The target is a nuclease-like protein from Rhodobacterales, and the sequence used here may represent a single domain of it.

Target sequence: MPRRQGIHPGKPGQRVPSMKRFLIPVLLAVAVLSWLRDGGAPHGQATAMSRDNTISGRVARVTDGDTFTLSGQRRPIRVWGLDAPEWNQRGGAAATRALRDLIAGRQLTCRVRDIDRYDRIVGQCFLPDGTDITAWMIRKGVAREYCRFSGGYYGTCGRN

Starting design, a 63-residue minibinder: MPPYYYYDEDGNLQKSPEYMRKRYFELMAAPDTPENRAALRELAEDYYRQKGLPPEEAEKVLQ

The predicted pose of the binder on its target:
């Protein structure tokens, strides 16, 4: 009746007799499985809990270097963290042109950072390729970081 | 060059940034008359409306 010889040593390959060899792979496998089960979640599955603060749309009009409107949005969007010259000030035309050339007619996705005391949407906005338009305008040299609002997010607030 | 005017999504005629800037410098070069000062204020008010700012504060941009 007892068929004990040789039956179970080969059972499910994971029973290699050398415990030392298996302890190392087992620990790696657990880490990998844990990574796959949690990390196997879709990439952006960090179910974007802040996505309700997001608005998207095609740019309908650029007012100046820090203000524009999306199609279907009555409120203008004030670009978050950006300090652009006014339309009638030195550099205003260049800032307006740069923003229009970057975003006019394009689809944007904006995170709503604030609704200011004038009821404007203060948005951190991105092109489809992930370009942060505030960062781009600062790097282009046509506008500066608005440090009071950005808190130094773009890394240019230490400059005198 | 973008046009000087456009229709917004509500069908209202709006001044473009290019028109408003051109008009600003025309008025600044014009004689300093009550009529030209009023035209400057009105232009600044239109600019503030387009930014979503209160038109009654628009004179700040003319300083």
């Amino acid at each position: 009746m007892p068929r004990r010889q040789g039956i179970h040593p080969g059972k499910p390959g994971q029973r290699v007799p050398s415990m030392k060899r298996f302890l190392i792979p087992v620990l790696l496998a657990v880490a990998v499985l844990s990574w796959l089960r949690d990390g196997g979640a879709p990439h952006g599955q960090a179910t974007a809990m802040s996505r309700d603060n997001t608005i998207s749309g095609r740019v309908a009009r650029v007012t100046d270097g820090d203000t524009f409107t999306l199609s279907g949005q009555r409120r203008p969007i004030r670009v978050w963290g950006l300090d652009a010259p006014e339309w009638n000030q030195r550099g205003g035309a260049a800032a307006t042109r740069a923003l229009r050339d970057l975003i006019a007619g394009r689809q944007l996705t904006c995170r709503v950072r604030d609704i200011d005391r004038y009821d404007r949407i203060v948005g951190q906005c991105f092109l489809p390729d992930g370009t942060d338009i505030t960062a781009w305008m600062i790097r282009k040299g046509v506008a500066r970081e608005y440090c009071r609002f950005s808190g130094g997010y773009y890394g240019t607030c230490g400059r005198n | 060059m973008p046009p000087y005017y456009y229709y917004d999504e509500d069908g209202n005629l709006q001044k473009s940034p290019e028109y408003m800037r051109k008009r600003y410098f025309e008025l600044m070069a014009a004689p300093d008359t009550p009529e030209n000062r009023a035209a400057l204020r009105e232009l600044a008010e239109d600019y503030y409306r387009q930014k979503g700012l209160p038109p009654e504060e628009a004179e700040k941009v003319l300083q």

The site on the target spans strands bearing Arg61, Thr63, Asp64 and Arg120, a loop bearing Glu86, Trp87 and Asn88, and a helix running from Gly92 to Arg100. Tyr118 lies in another loop. All structures and outcomes below come from computational prediction and may differ from real binding. Each trial was compared with the reference, the best design up to that point, which changed only when a variant surpassed it.

Trial 1 combined Glu9Asn + Tyr47Asn + Pro54Arg, and predicted binding was weaker. The variant could not be placed reliably on the target. In the reference, binder Glu9 hydrogen-bonded to target Ser71 and Gly72, Pro54 rested on target Tyr118, and Tyr47 lay against target Trp87 while hydrogen-bonding to Asp64 and Glu86. Asparagine lacks the reach and broad face of tyrosine, one plausible source of the loss.

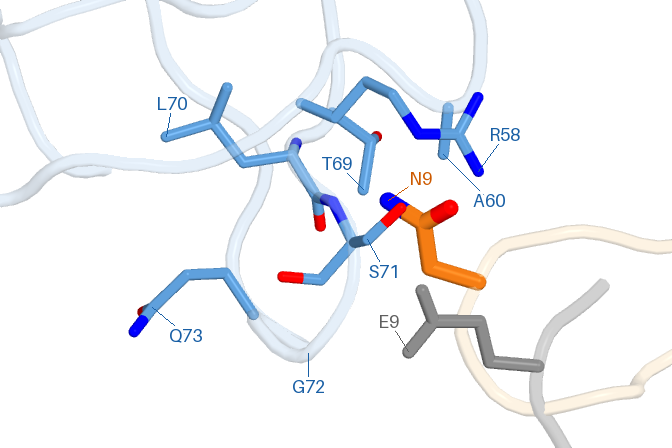
Glu9Asn near target Ser71 and Gly72, overlaid on the reference pose, with the old side chain gray, the new one orange and target residues blue. The close-ups each come from a single predicted structure, whose polar contacts are dashed; the text goes by what most predictions agree on, which may be fewer bonds.

In trial 2, Glu18Asp + Tyr24Leu + Gln50Tyr was disfavored by the calculation. No dependable pose emerged. Shortening binder Glu18 may have strained its salt bridge to target Arg100, and leucine removed the ring that had covered target Trp87 and Asn88. Binder Gln50 had only grazed the target.

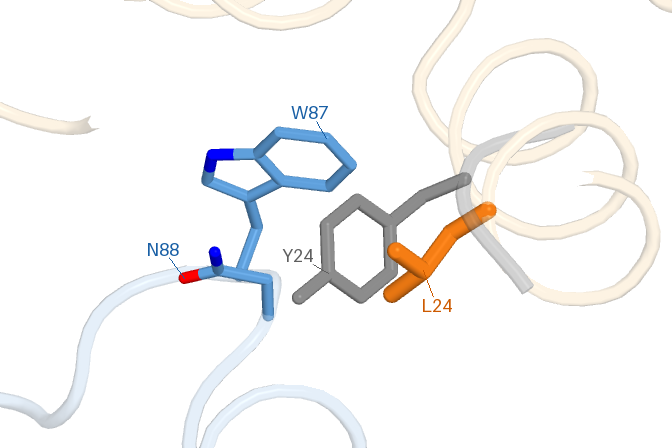
Tyr24Leu beside target Trp87 and Asn88, overlaid on the reference pose.

Pro17Tyr + Met20Tyr, in trial 3, was expected to hurt. Binder Pro17 had rested on target Thr63, and Met20 on target Trp87. Two large rings about a helical turn apart might have crowded each other, but the modelled complex was too uncertain to show this.

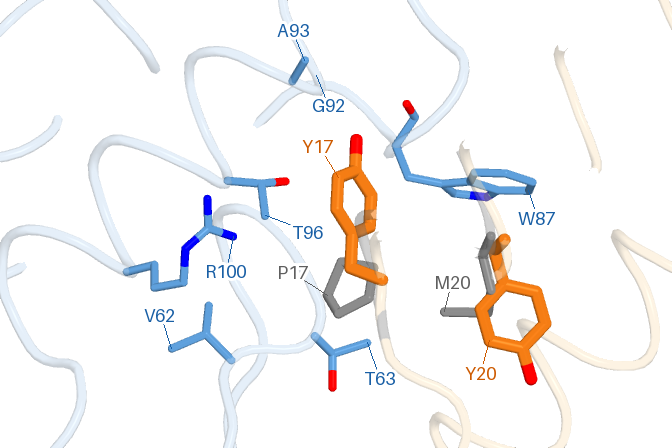
Pro17Tyr + Met20Tyr on the reference pose, with target Thr63, Trp87 and Ala93.

With Met20Gln + Lys51Tyr in trial 4, predicted affinity fell. The binding arrangement was unresolved. Binder Lys51 had formed salt bridges with target Asp64 and Asp66 and a hydrogen bond to Thr67, and a neutral tyrosine could not replace that charge pairing. Glutamine also put a polar amide where methionine had touched target Trp87.

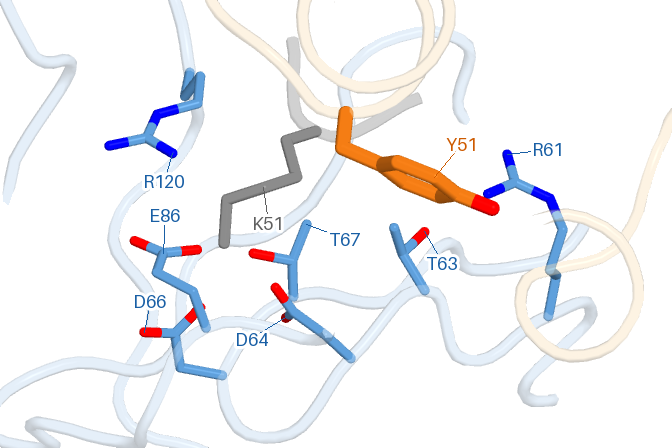
Lys51Tyr near target Asp64, Asp66 and Thr67, overlaid on the reference pose.

Trial 5 introduced Asp10Tyr + Arg21Met + Gln50Asn, which the calculation disfavored. It found no convincing placement. Binder Asp10 lost the charge needed for its salt bridge to target Arg74, while Arg21, which had lain against target Ala93, lost its hydrogen-bonding end. The contributions of the three substitutions could not be separated.

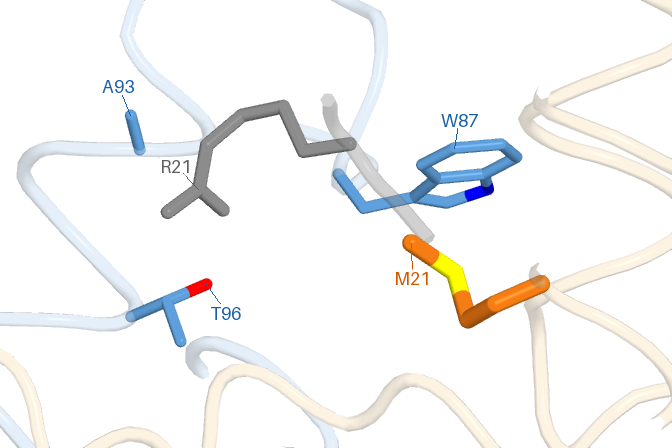
Arg21Met on the reference pose, with target Trp87, Ala93 and Thr96.

Predicted binding was weaker for Pro17Tyr + Gln50Phe + Lys51Arg in trial 6. The pose was again uncertain. Arginine preserved the positive charge at binder position 51, but its broad end group may have fitted poorly by the target's aspartates, with Arg120 close by. The two added rings could also have been responsible.

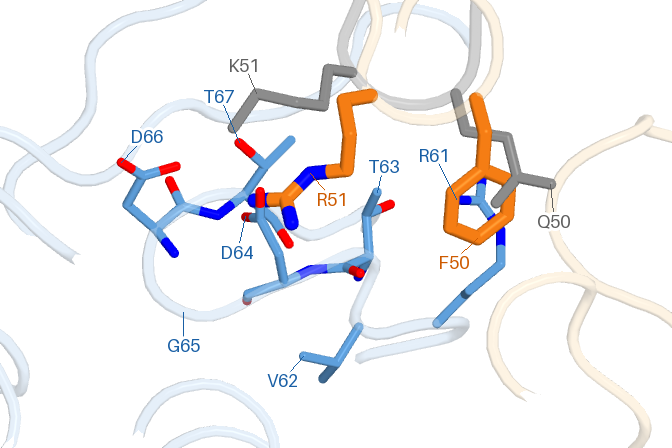
Gln50Phe + Lys51Arg near target Thr63, Asp64 and Asp66, overlaid on the reference pose.

In trial 7, Leu43Met + Lys51Glu + Leu62Phe lowered predicted affinity. No reliable complex was obtained. Reversing the charge at binder position 51 would set a carboxylate against target Asp64 and Asp66, a likely repulsion. Binder Leu43 had touched target Trp87, whereas Leu62 had no consistent partner.

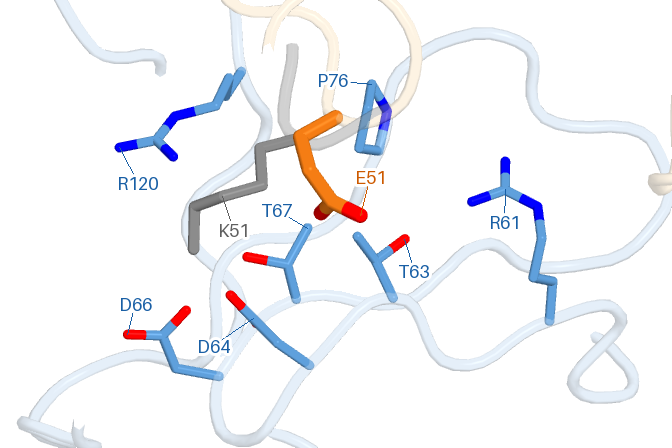
Lys51Glu on the reference pose, with target Asp64, Asp66 and Arg120.

Trial 8 paired Pro17Tyr + Val61Phe, and predicted binding was much stronger. Where proline had rested on target Thr63, binder Tyr17 lay against target Asp64, Trp87, Ala93 and Thr96 and hydrogen-bonded to the backbone of Gly92 and Ala93. Tyrosine suits such a spot because its ring covers surface while its hydroxyl engages exposed backbone. Binder Phe61 kept valine's contact with target Glu86 and packed against Asn88, replacing a backbone hydrogen bond.

Elsewhere, binder Tyr24 and Phe25 gained contacts with target Asn88, and Glu57 with target Tyr118. Hydrogen bonds from binder Tyr6 to target Arg61 and from Tyr47 to target Glu86 disappeared. Since Pro17Tyr had also appeared in two disfavored combinations, its value probably depended on the accompanying residues, and the gain belonged to the pair. Both substitutions were carried forward into the new reference.

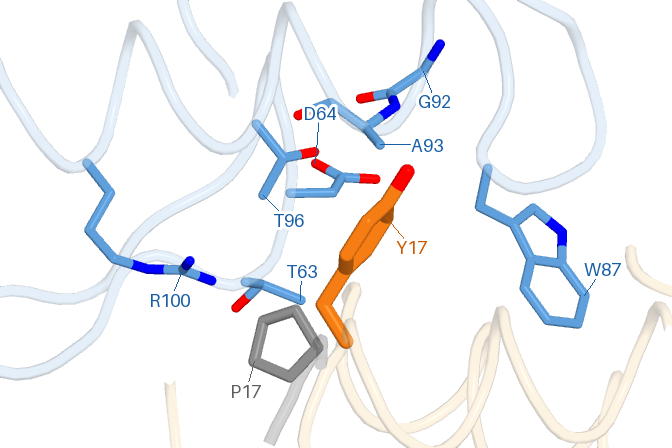
Pro17Tyr among target Asp64, Trp87, Gly92, Ala93 and Thr96.

Tyr6Arg + Gln63Leu, in trial 9, was strongly disfavored by the calculation. Binder Tyr6 had packed against target Arg61, but arginine made no lasting contact, perhaps because the like charges repelled. The binder shifted, bringing its Gln14 to target Arg61 and pulling Glu9 off target Ser71 and Arg21 off target Gln89. Binder position 63 had no stable contact before or after.

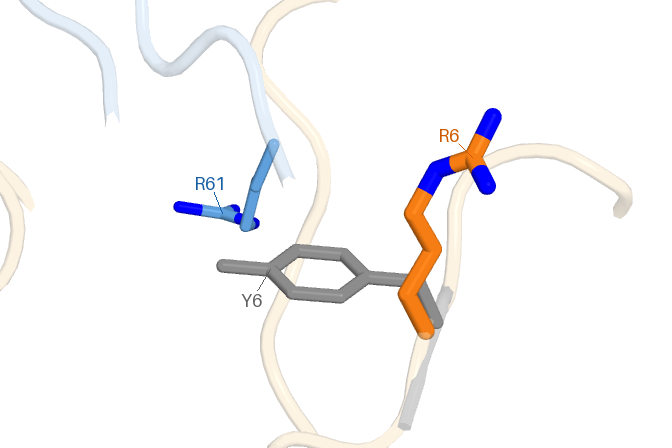
Tyr6Arg and target Arg61.

In trial 10, Tyr17Asp + Phe61Met made predicted affinity fall sharply. The variant had no trustworthy pose. Both recently added rings were gone, and aspartate at binder position 17 was probably too short to span the surface from target Trp87 to the helix. It would also bring a negative charge near target Asp64.

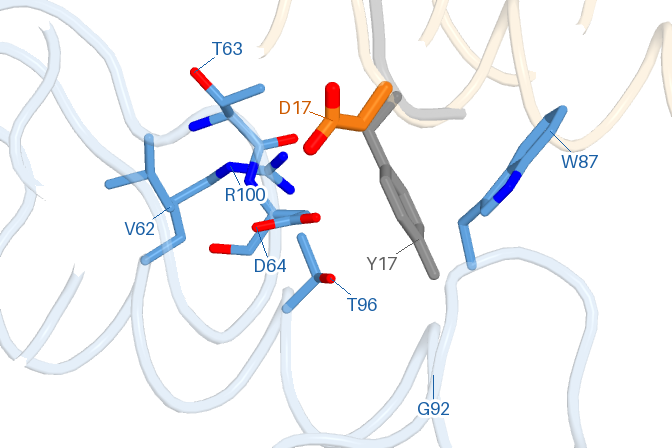
Tyr17Asp near target Asp64, Trp87 and Thr96, overlaid on the reference pose.

Trial 11 tested Glu18Ile + Leu62Ala, which was expected to hurt considerably. Isoleucine could not maintain the salt bridge from binder position 18 to target Arg100. The pose moved, and binder Glu9 left target Ser71 while Glu57 lost its packing on target Tyr118. The salt bridge may have held the binder in register, although trimming binder Leu62, which had no regular target contact, could have acted through the fold.

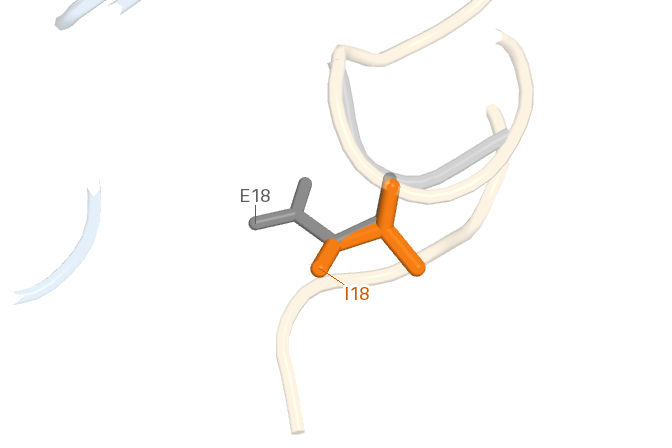
Glu18Ile with the old binder overlaid on the new pose, and no target residue near enough to be drawn.

For Tyr24Phe + Ala44Val + Glu57Asn in trial 12, predicted binding was weaker. Binder Phe24 still covered target Trp87 and Asn88 but lacked the hydroxyl that had bonded to Asn88. The shorter Asn57 only brushed target Tyr118, losing a hydrogen bond. Binder Val44 reached target Trp87, but Leu43 lost contact with it, suggesting that the added bulk merely traded one contact for another. Binder Asp10 also parted from target Arg74, and Tyr47 no longer packed against target Asp64.

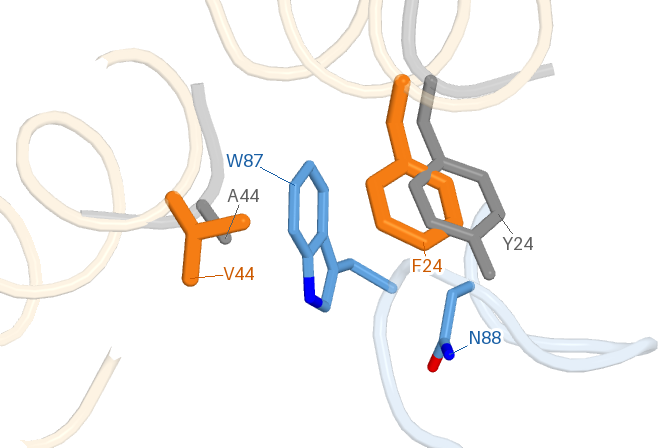
Tyr24Phe + Ala44Val beside target Trp87 and Asn88.

Trial 13, Glu9Arg + Tyr48Phe + Gln63Val, was disfavored by the calculation. Binder Arg9 exchanged the bonds to target Ser71 and Gly72 for one to the Gln73 backbone and lay against target Arg74, where like charges probably carried a cost. Binder Phe48 lost tyrosine's faint contact with target Glu86, and position 63 remained unengaged.

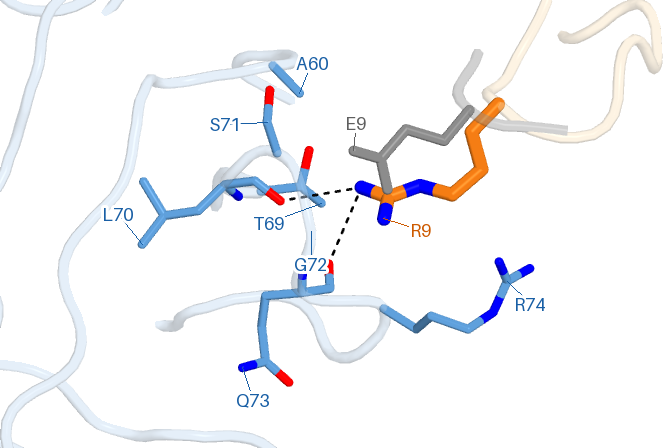
Glu9Arg near target Ser71, Gln73 and Arg74.

Predicted affinity fell with Arg21Gln + Phe25Arg + Phe61Tyr in trial 14. Binder Arg21 had by now been bonding to the backbone of target Trp87 and Gln89 and resting on Ala93; the shorter glutamine kept only the Trp87 bond. Neither Arg25 nor Tyr61 retained phenylalanine's packing on target Asn88, and binder Tyr24 lost its hydrogen bond there. The hold on this loop appeared to loosen from several sides.

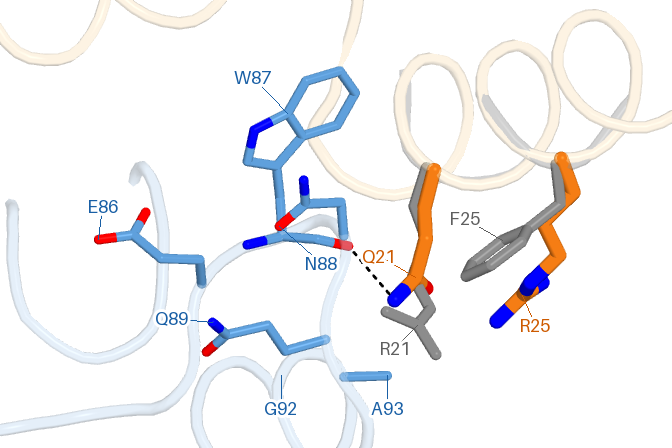
Arg21Gln + Phe25Arg by target Trp87, Asn88, Gln89 and Ala93.

In trial 15, Glu9Gln + Tyr47Trp + Phe61Met was expected to hurt. Binder Gln9 bonded to the backbone of target Leu70, Gly72 and Gln73. Binder Trp47 preserved the packing but lost the hydrogen bond to target Asp64, and Met61 moved from target Glu86 and Asn88 to Trp87. Binder Lys51 gained a salt bridge to target Glu86 while losing its bond to Thr67, and binder Arg21 and Tyr24 lost bonds to target Gln89 and Asn88. The new contacts apparently did not compensate.

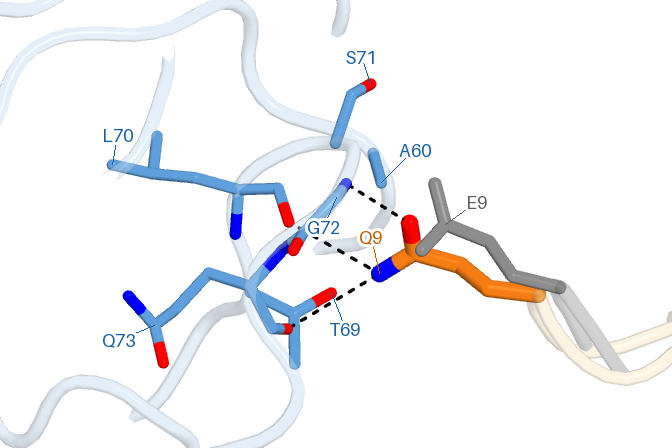
Glu9Gln beside target Leu70, Ser71, Gly72 and Gln73.

Tyr24Phe + Tyr47Gln, in trial 16, gave much weaker predicted binding. The complex could not be modelled with confidence. Glutamine removed a ring that had bridged target Asp64 and Trp87, while phenylalanine removed the hydroxyl directed at target Asn88. The milder loss in trial 12, which also included Tyr24Phe, pointed toward binder position 47 without isolating it.

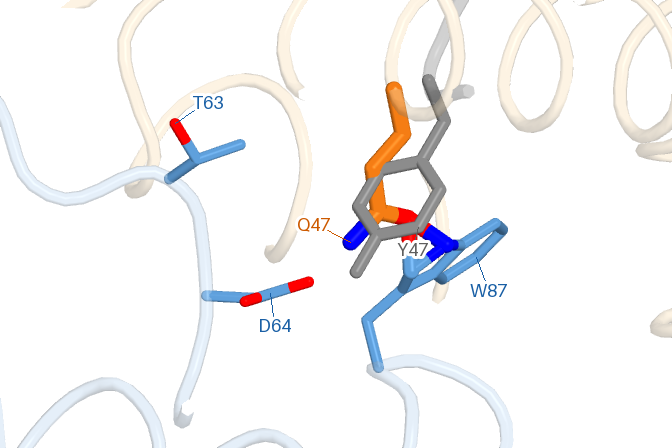
Tyr47Gln on the reference pose, with target Thr63, Asp64 and Trp87.

Trial 17 combined Ala38Arg + Asp46Glu + Gln50Asn, and predicted affinity rose. Binder positions 38 and 46 made no persistent target contact before or after, and Asn50 only skimmed target Arg61, Thr63 and Pro76. Direct contacts therefore did not explain the gain. Binder Tyr48, however, formed hydrogen bonds to target Glu86 and Trp87, and Lys51 settled against target Thr67, perhaps through a small adjustment of their helix. Binder Asp10 lost its salt bridge to target Arg74, and Met20 and Glu57 lost their packing on target Trp87 and Tyr118, respectively. All three substitutions were kept.

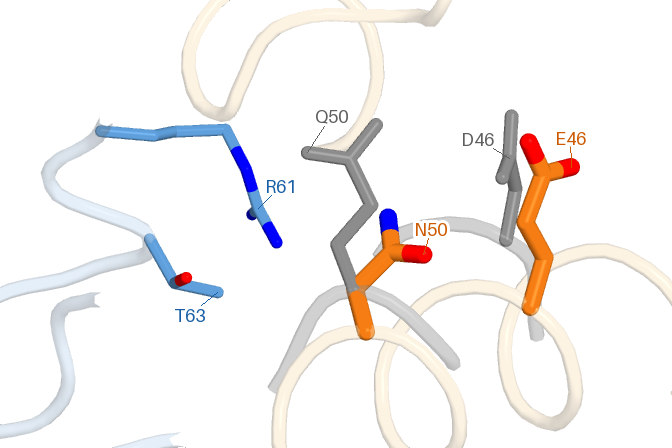
Asp46Glu + Gln50Asn with target Arg61 and Thr63.

The best design overall thus carried Pro17Tyr + Ala38Arg + Asp46Glu + Gln50Asn + Val61Phe. Its interface was modelled with confidence, and its predicted binding was much stronger than that of the starting design.

Final sequence: MPPYYYYDEDGNLQKSYEYMRKRYFELMAAPDTPENRRALRELAEEYYRNKGLPPEEAEKFLQ

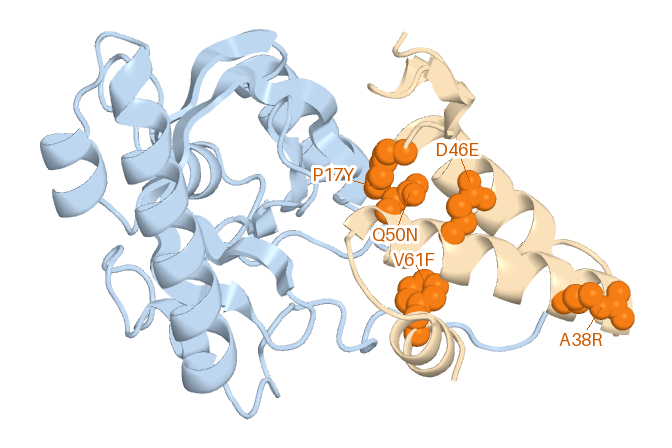
The final complex, with the target pale blue, the binder pale orange and side chains that differ from the start as orange spheres.

The predictions favor a binder that surrounds target Trp87 and Asn88 with aromatic and nonpolar side chains: tyrosine at positions 17, 24 and 47, phenylalanine at 25 and 61, and leucine at 43. Rings with a hydroxyl appear especially useful where a polar partner is within reach, as with binder Tyr17 at the target helix backbone, Tyr47 at target Asp64 and Tyr48 at target Glu86.

Around this core, the predictions favor complementary charge and sufficient reach. Binder Lys51 meets target Asp64 and Asp66, Glu18 pairs with target Arg100, and Arg21 extends to the backbone of target Trp87 and Gln89. At the edges, binder Tyr6 covers target Arg61, Glu9 engages target Ser71, and Leu53, Pro54 and Glu57 meet target Tyr118.

Because substitutions always came in groups, what to avoid is also an inference. The calculations disfavored variants with short polar residues in place of the central rings, arginine facing target Arg61 or Arg74, an acid facing the target's aspartates, or a replacement for binder Glu18 or Lys51, even one of the same charge.